# Designing a minibinder for an ImmA/IrrE family metallo-endopeptidase

The target is an ImmA/IrrE family metallo-endopeptidase from Microbacteriaceae, or possibly one domain of it.

Target sequence: MRQRNDGHERSIHELIADLGVSIEYSPDLPPGRLGAYLDDERRIIIRTGLTTPLERETLHHEYVHALYRDRASTPRAERRAERESAVMLVDEHRYAEAERNGLSALGIARHLDVPLAVVQVYQREILAGRIPDPRLRRLEWST

Starting binder: MPKRDENGKVVFSPEEDEHQYTYQIGHLALLALDIIRLMERIKKKGFSKISIEDLKELRILLKIAVEQLKNIIEFYERFKRKRKQ

In silico complex, binder last:
């Protein structure tokens, strides 16, 4: 099961380091910007003073930009970063259980320890058919 | 994509700022739908069946909405200043 293997997954810091990308914390991002990815420097910038869940979300978002070497900011690149970071942050098994137990989006976010916006994106992408619905997931293999 | 200016500060293009503004409005709209849905649940339960946990959840959602709106306002004011130049 994917959740049983999650205990062996690499941290976001290890994933970023594997790409050869550095992380810089800065108070100097423009208002309303929590992070940035500078491809010509291979560097992720994270605003200082974020809560732990917001910092984790921002790291995952910028990691996706770094993974794809995003050099041009397009709506498509931003939607991909949102979708893929949400998939990384949301444990599909725990999400499916929380949904079946009738938790609200905020209840799910609290249960999974992720920002509400992450759950909102995750739900929107399921409804749009851009990611699989985890409540319908079956075992990928059975040996 | 953002770049550093001559002073080393991270800057975003006008196109990136416009997209960010639209993105933030979209997320606030999703949050507003969640708030409305919770308020309808509270109303449906009636005065004698309201749980303190439902009211605490509403307070949290409203606080998040106020903070998100504050960020949108600051962003919009910055966007308008750049367009005047």
């Amino acid at each position: 099961m994917r959740q049983r293997n999650d205990g062996h997954e690499r941290s976001i810091h290890e994933l970023i380091a594997d790409l050869g990308v550095s992380i810089e914390y800065s108070p100097d991002l423009p208002p309303g910007r929590l992070g940035a990815y500078l491809d010509d420097e291979r560097r992720i910038i994270i605003r200082t003073g974020l809560t732990t869940p917001l910092e984790r979300e921002t790291l995952h978002h910028e990691y996706v930009h770094a993974l794809y070497r995003d050099r041009a900011s397009t709506p498509r690149a931003e939607r991909r970063a949102e979708r893929e970071s949400a998939v990384m942050l949301v444990d599909e098994h725990r999400y499916a259980e929380a949904e079946r137990n009738g938790l609200s989006a905020l209840g799910i976010a609290r249960h999974l320890d992720v920002p509400l916006a992450v759950v909102q994106v995750y739900q929107r992408e399921i409804l749009a058919g851009r990611i699989p619905d985890p409540r319908l997931r079956r075992l990928e293999w059975s040996t | 994509m953002p770049k550093r200016d001559e002073n080393g500060k991270v800057v975003f293009s006008p196109e990136e700022d416009e997209h960010q503004y639209t993105y933030q409005i979209g997320h606030l709209a999703l949050l507003a739908l969640d708030i409305i849905r919770l308020m309808e649940r509270i109303k449906k339960k009636g005065f004698s069946k309201i749980s303190i946990e439902d009211l605490k959840e509403l307070r949290i959602l409203l606080k998040i909405a106020v903070e998100q709106l504050k960020n949108i306002i600051e962003f919009y004011e910055r966007f308008k200043r750049k367009r005047k130049q």

Every structure and outcome here comes from computation, with nothing measured in the laboratory.

## The first helix and the target's G32–R33 loop

Variant 1. In which direction does Q20F shift predicted affinity, with the starting binder as the reference?

Result: Upward; affinity likely rises. In the binder's first helix, Q20 hydrogen-bonds to target R33 and rests against it. F20 gives up that bond but lies against both G32 and R33, suggesting that a flat, nonpolar ring suits this loop better than an amide. This variant becomes the reference.

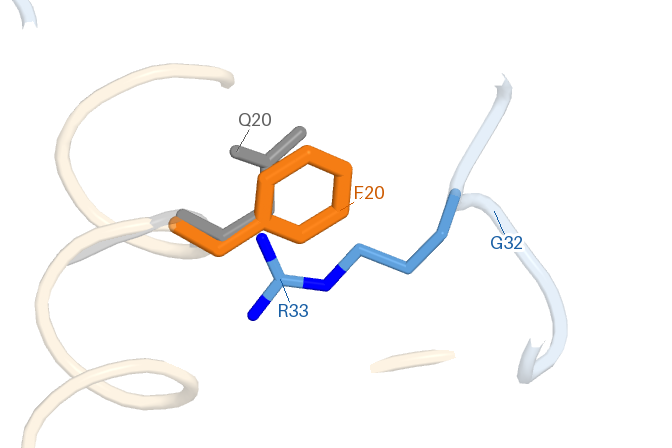
Q20F beside target G32 and R33, with the old side chain gray, the new one orange and target residues blue. Only one of the repeated predictions is pictured each time, with dashes for its possible hydrogen bonds; a bond that most other predictions lack is treated as absent in the text.

Variant 2. What is the verdict on E16I+L30Y+E57M?

Result: Detrimental to predicted binding. Binder position 16 loses its backbone hydrogen bond to target R33 and its contact with S73. Binder Y30 meets target A117 and Q120, where leucine met Q120 and R124. In the second helix, M57 trades target S104 and L106 for T51. The pose shifts, pulling binder F20 off the loop and breaking the salt bridge from binder D17 to target R33. No single substitution can be blamed, and the reference stays.

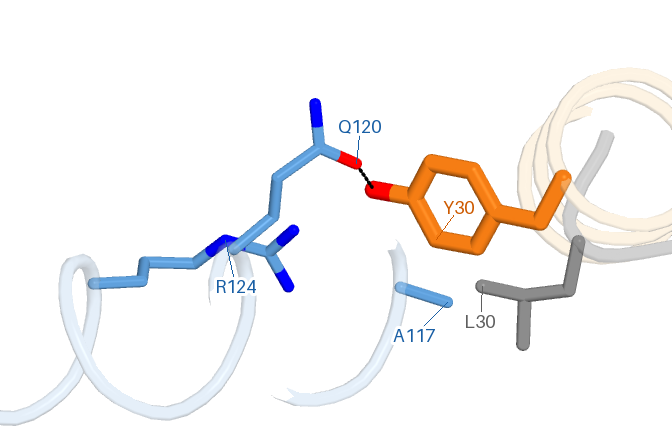
L30Y near target A117, Q120 and R124, with the old binder laid onto the new pose.

Variant 3. Is predicted binding up, down or flat after H19F+F20D+L30K?

Result: Sharply down. In the reference, binder H19 touches target P75, F20 covers G32 and R33, and L30 meets Q120 and R124. The variant cannot be placed reliably, so its contacts offer no explanation. Replacing two nonpolar side chains with charged ones is a plausible cause.

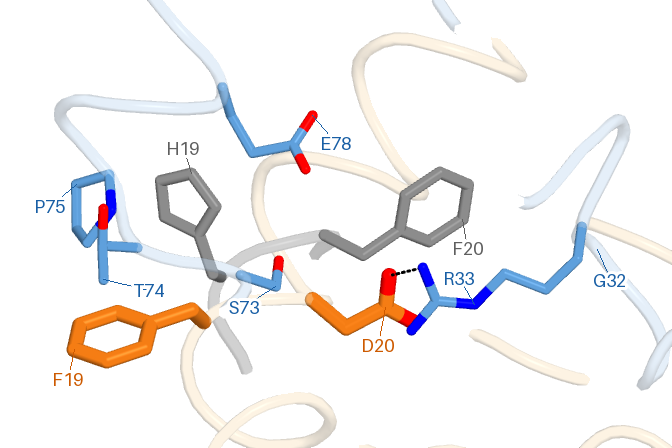
H19F and F20D with target G32, R33, S73, T74, P75 and E78.

## The strand and loop leading into the first helix

Variant 4. Is P14E predicted to bind more strongly or more weakly than the reference?

Result: Neither; modelled binding is about equal. At the start of the binder's first helix, neither proline nor glutamate keeps a steady contact with the target, which probably explains the indifference. P14 stays.

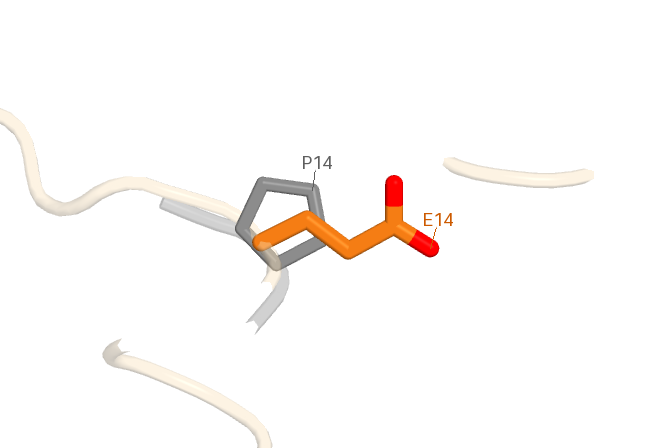
P14E, with no target residue close enough to draw.

Variant 5. Which way does F12T move predicted affinity?

Result: Downward; affinity likely drops a long way. Binder F12, in the loop before the first helix, sits against target P30 and R33, whereas the small threonine reaches only P30. Binder V10 picks up P30, but binder D17 loses its salt bridge to R33 and P2 leaves target L38. The ring therefore seems to support neighboring contacts as well as making its own.

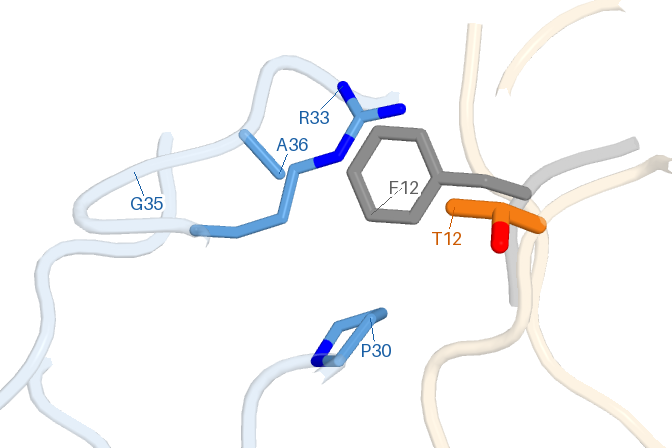
F12T with target P30, R33, G35 and A36.

Variant 6. How does E16D+D17E+L30N fare?

Result: It is predicted to be detrimental. Binder D16 keeps the contacts of E16 and adds a hydrogen bond to the backbone of target S73. The longer E17, however, only grazes target P30 and R33 and forms no salt bridge. Binder N30 loses the leucine's packing against target Q120 and R124. Either loss may matter, and the first shows that keeping a charge need not keep its pairing.

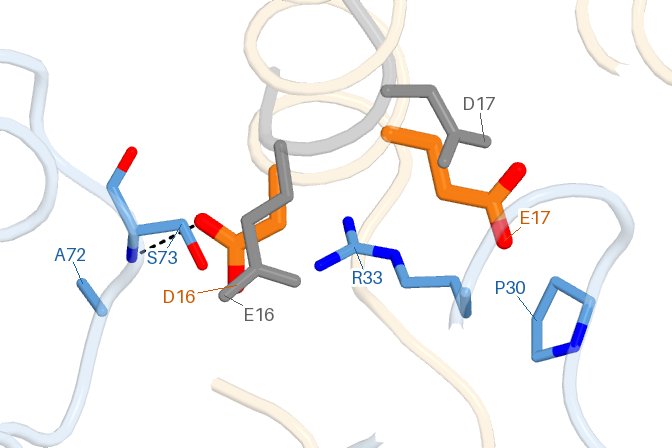
E16D and D17E with target P30, R33, A72 and S73.

Variant 7. After V10T, is modelled binding up, down or flat?

Result: Down. On the binder's second strand, V10 nestles against target L29 and L38, while T10 keeps only L29. Threonine has nearly the shape of valine but swaps a methyl for a hydroxyl, probably a poor fit between leucines. Gains elsewhere, including a backbone hydrogen bond between binder M1 and target R71, do not compensate. V10 stays.

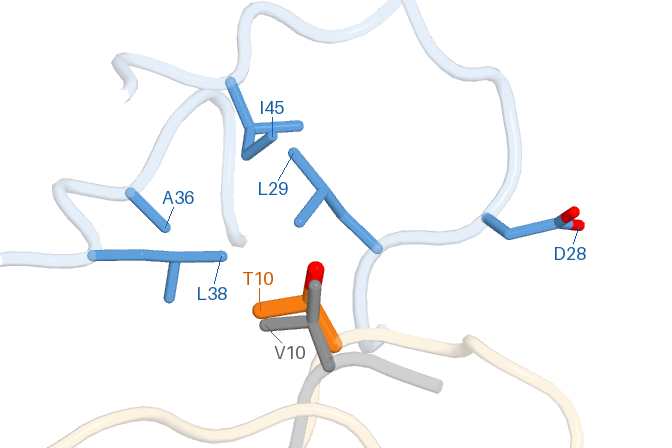
V10T among target D28, L29, A36, L38 and I45.

## Contacts along both helices

Variant 8. Should D34E+I64L+R78Y be a stronger or a weaker binder than the reference?

Result: A much stronger one, by prediction. Binder E34 loses the aspartate's hydrogen bond to target Q120 and only brushes S104, A105 and Q120. In the second helix, L64 touches target L116 as lightly as isoleucine did, while Y78 covers both P30 and P31, where arginine met only P31. Binder L30 gains a backbone hydrogen bond to target Q120 and M1 gains one to R71, though L61 leaves target L106.

Aromatic rings stack well on prolines, so Y78 is a plausible contributor, but no variant isolates it. All three substitutions enter the reference.

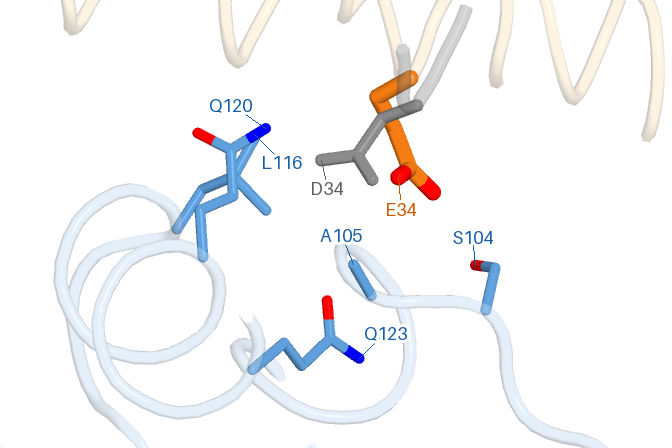
D34E with target S104, A105, L116, Q120 and Q123.

Variant 9. Where does F20H+E34V+E57K take predicted affinity?

Result: Downward; affinity likely falls steeply. Binder H20 hydrogen-bonds to target R33 and the G32 backbone, but no longer lies against G32. V34 retains just a slight contact with target Q120. Binder K57 reverses a charge, loses the hydrogen bond to target S104 and nearly lets go of L106. The new bonds at position 20 appear insufficient to offset the combined losses.

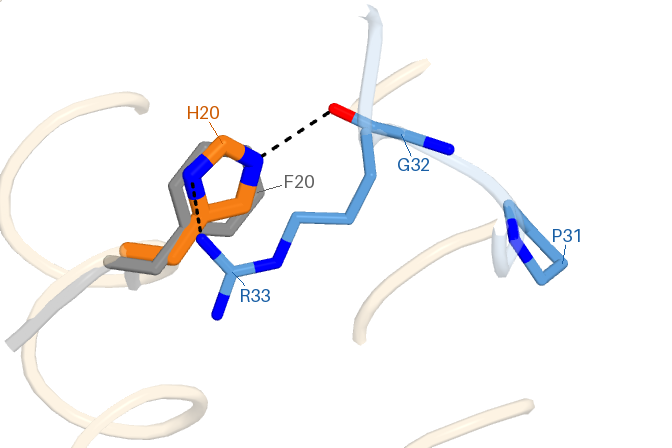
F20H beside target P31, G32 and R33.

Variant 10. What is the predicted verdict on H27R?

Result: Neutral. In the binder's first helix, H27 hydrogen-bonds to target E82, while R27 forms a salt bridge with it and also reaches A117. The cost of desolvating and ordering a long, charged side chain may cancel the benefit. The reference keeps H27.

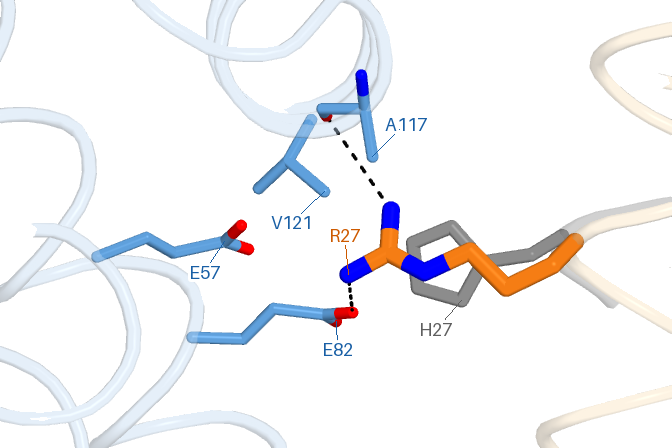
H27R with the target's E57, E82, A117 and V121.

Variant 11. Up, down or flat: what is expected of binding after F20H+Y23S+E57I?

Result: Down. Binder H20 again exchanges packing against target G32 for hydrogen bonds. S23 scarcely reaches target E82, against which the tyrosine rested, and binder I57 cannot hydrogen-bond to target S104 and only skims L106. Like variant 9, this one replaces both F20 and E57, so their shares of the loss remain unresolved.

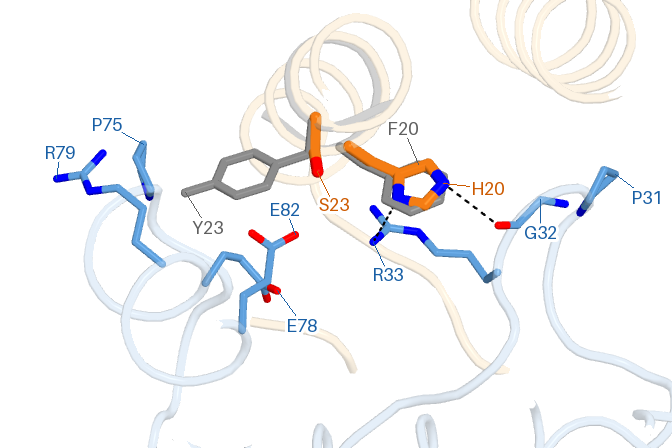
F20H and Y23S with target P31, G32, R33, P75, E78, R79 and E82.

## Positions facing the target's R33 and E82

Variant 12. Which better describes F12W in the model, a stronger binder than the reference or a weaker one?

Result: Neither; it is predicted to bind equivalently. Binder W12 keeps target P30 and R33 and extends to A36. Binder M1 and H19 gain contacts, but E16 loses its backbone hydrogen bond to target R33. Together with F12T, this suggests that the site wants a large ring but does not reward extra bulk. F12 stays.

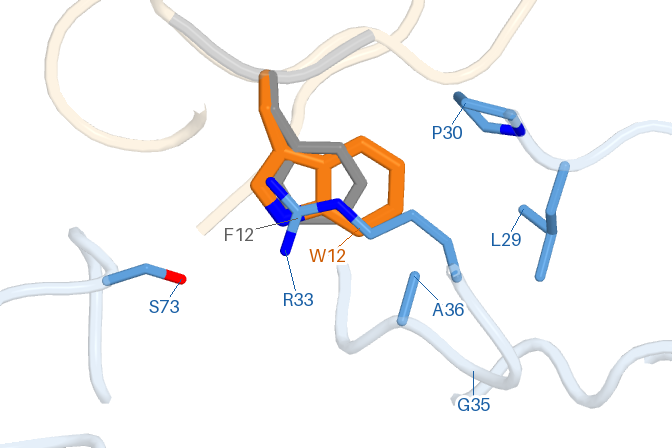
F12W with target L29, P30, R33, G35, A36 and S73.

Variant 13. In which direction does Y23V+H27R+L31I push predicted affinity?

Result: Upward; affinity likely improves. Binder V23 largely withdraws from target E82, while R27 forms a salt bridge with it and touches A117. Like the leucine before it, binder I31 only grazes target L116 and Q120. Elsewhere, binder H19 gains target E78, I60 gains R110, and L61 regains L106.

H27R alone is neutral, so the gain seems to need at least one of its companions. Perhaps removing the tyrosine lets the helices settle closer to the target. This variant becomes the reference.

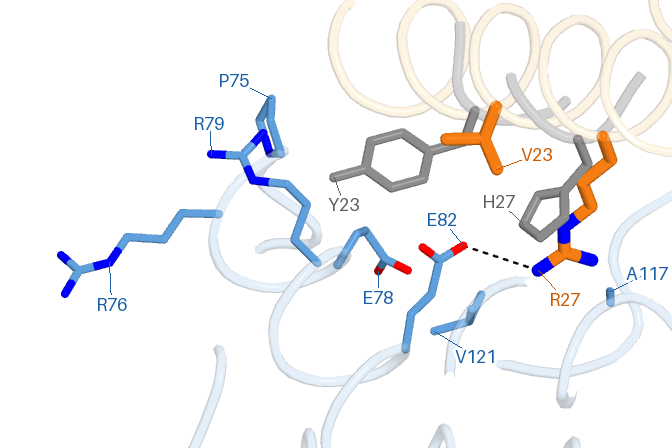
H27R and Y23V with target P75, E78, R79, E82, A117 and V121.

Variant 14. How does the prediction judge F20D?

Result: Detrimental. Binder D20 stays against target R33 and forms a salt bridge with it, but loses G32. With binder D17 already paired to R33, another carboxylate may add less than the ring's surface does. This agrees with phenylalanine outperforming glutamine, and F20 stays.

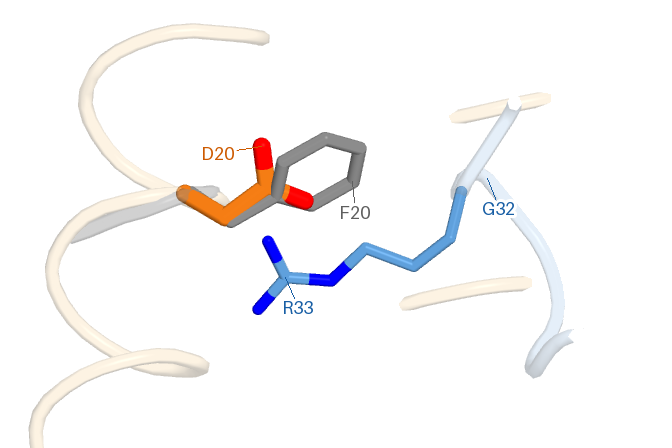
F20D beside target G32 and R33.

Variant 15. Does F12W+P14E+V23Q leave predicted binding up, down or flat?

Result: Flat. Binder W12 touches target P30, R33 and A36, as F12 now does, and position 14 still has no steady partner. Q23 adds a hydrogen bond to target E82 and binder M1 gains contacts, while E16 again loses its backbone bond to R33. Since F12W and P14E are each neutral on earlier references, V23Q probably matters little too. The reference is unchanged.

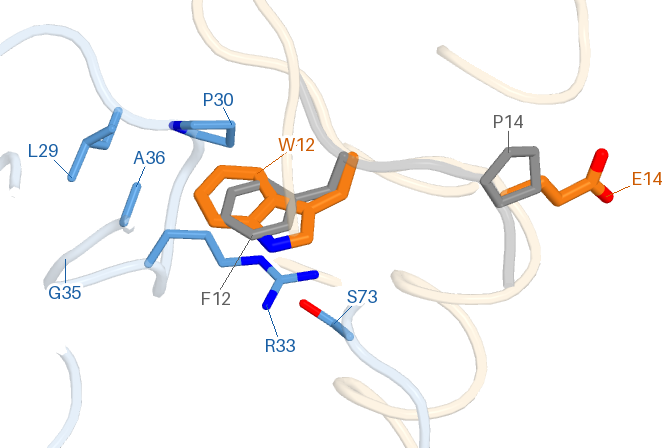
F12W and P14E, with target L29, P30, R33, G35, A36 and S73.

Variant 16. Is F12N+E16M+E34R expected to bind more strongly or more weakly than the reference?

Result: Far more weakly, in the model. Binder N12 replaces packing against target P30, R33 and A36 with a hydrogen bond to R33. M16 still touches target S73 but loses its hydrogen bonds, and binder R34 leaves target A105 to bond with Q123. Binder V10 also loses target L38, F20 loses G32, and the D17 salt bridge breaks. The resemblance to F12T points to the missing ring, although the other substitutions may contribute.

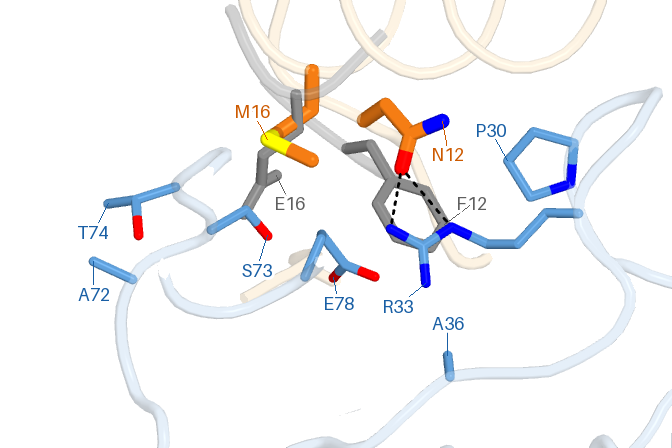
F12N and E16M with target P30, R33, A36, A72, S73, T74 and E78.

## The whole interface

The best design is variant 13, carrying Q20F+Y23V+H27R+L31I+D34E+I64L+R78Y. It is predicted to bind far better than the starting binder, and its interface is modelled with confidence.

Final binder: MPKRDENGKVVFSPEEDEHFYTVQIGRLALIALEIIRLMERIKKKGFSKISIEDLKELRILLKLAVEQLKNIIEFYEYFKRKRKQ

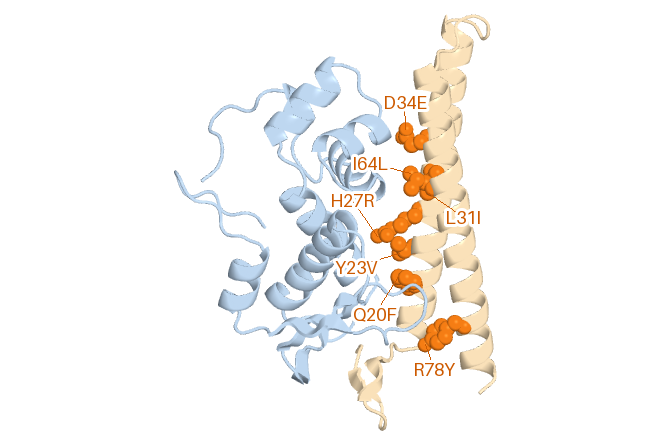
The final complex, with the target pale blue, the binder pale orange and side chains that differ from the start as orange spheres.

The predictions favor aromatic cover over the target's P30–R33 loop: phenylalanine or tryptophan at binder position 12 and phenylalanine at 20. Tyrosine at 78 covers the loop's prolines, though it is tested only in combination. Beside this loop, they favor nonpolar V10 against target L29 and L38. Binder R4 pairs with target E24 and E41, but is never varied.

The favored designs also keep binder D17 paired with target R33, E16 against S73, L30 against Q120, and E57 bonded to S104, with I60 and L61 on L106. Every variant replacing E16, D17, L30 or E57 does worse, but always alongside other substitutions. Binder R27 pairs with target E82 and is part of a predicted gain only when joined by V23 and I31. Position 14 appears tolerant.

The predictions argue against small polar residues at binder positions 10 and 12, and against trading the phenylalanine at 20 for a hydrogen bond or salt bridge.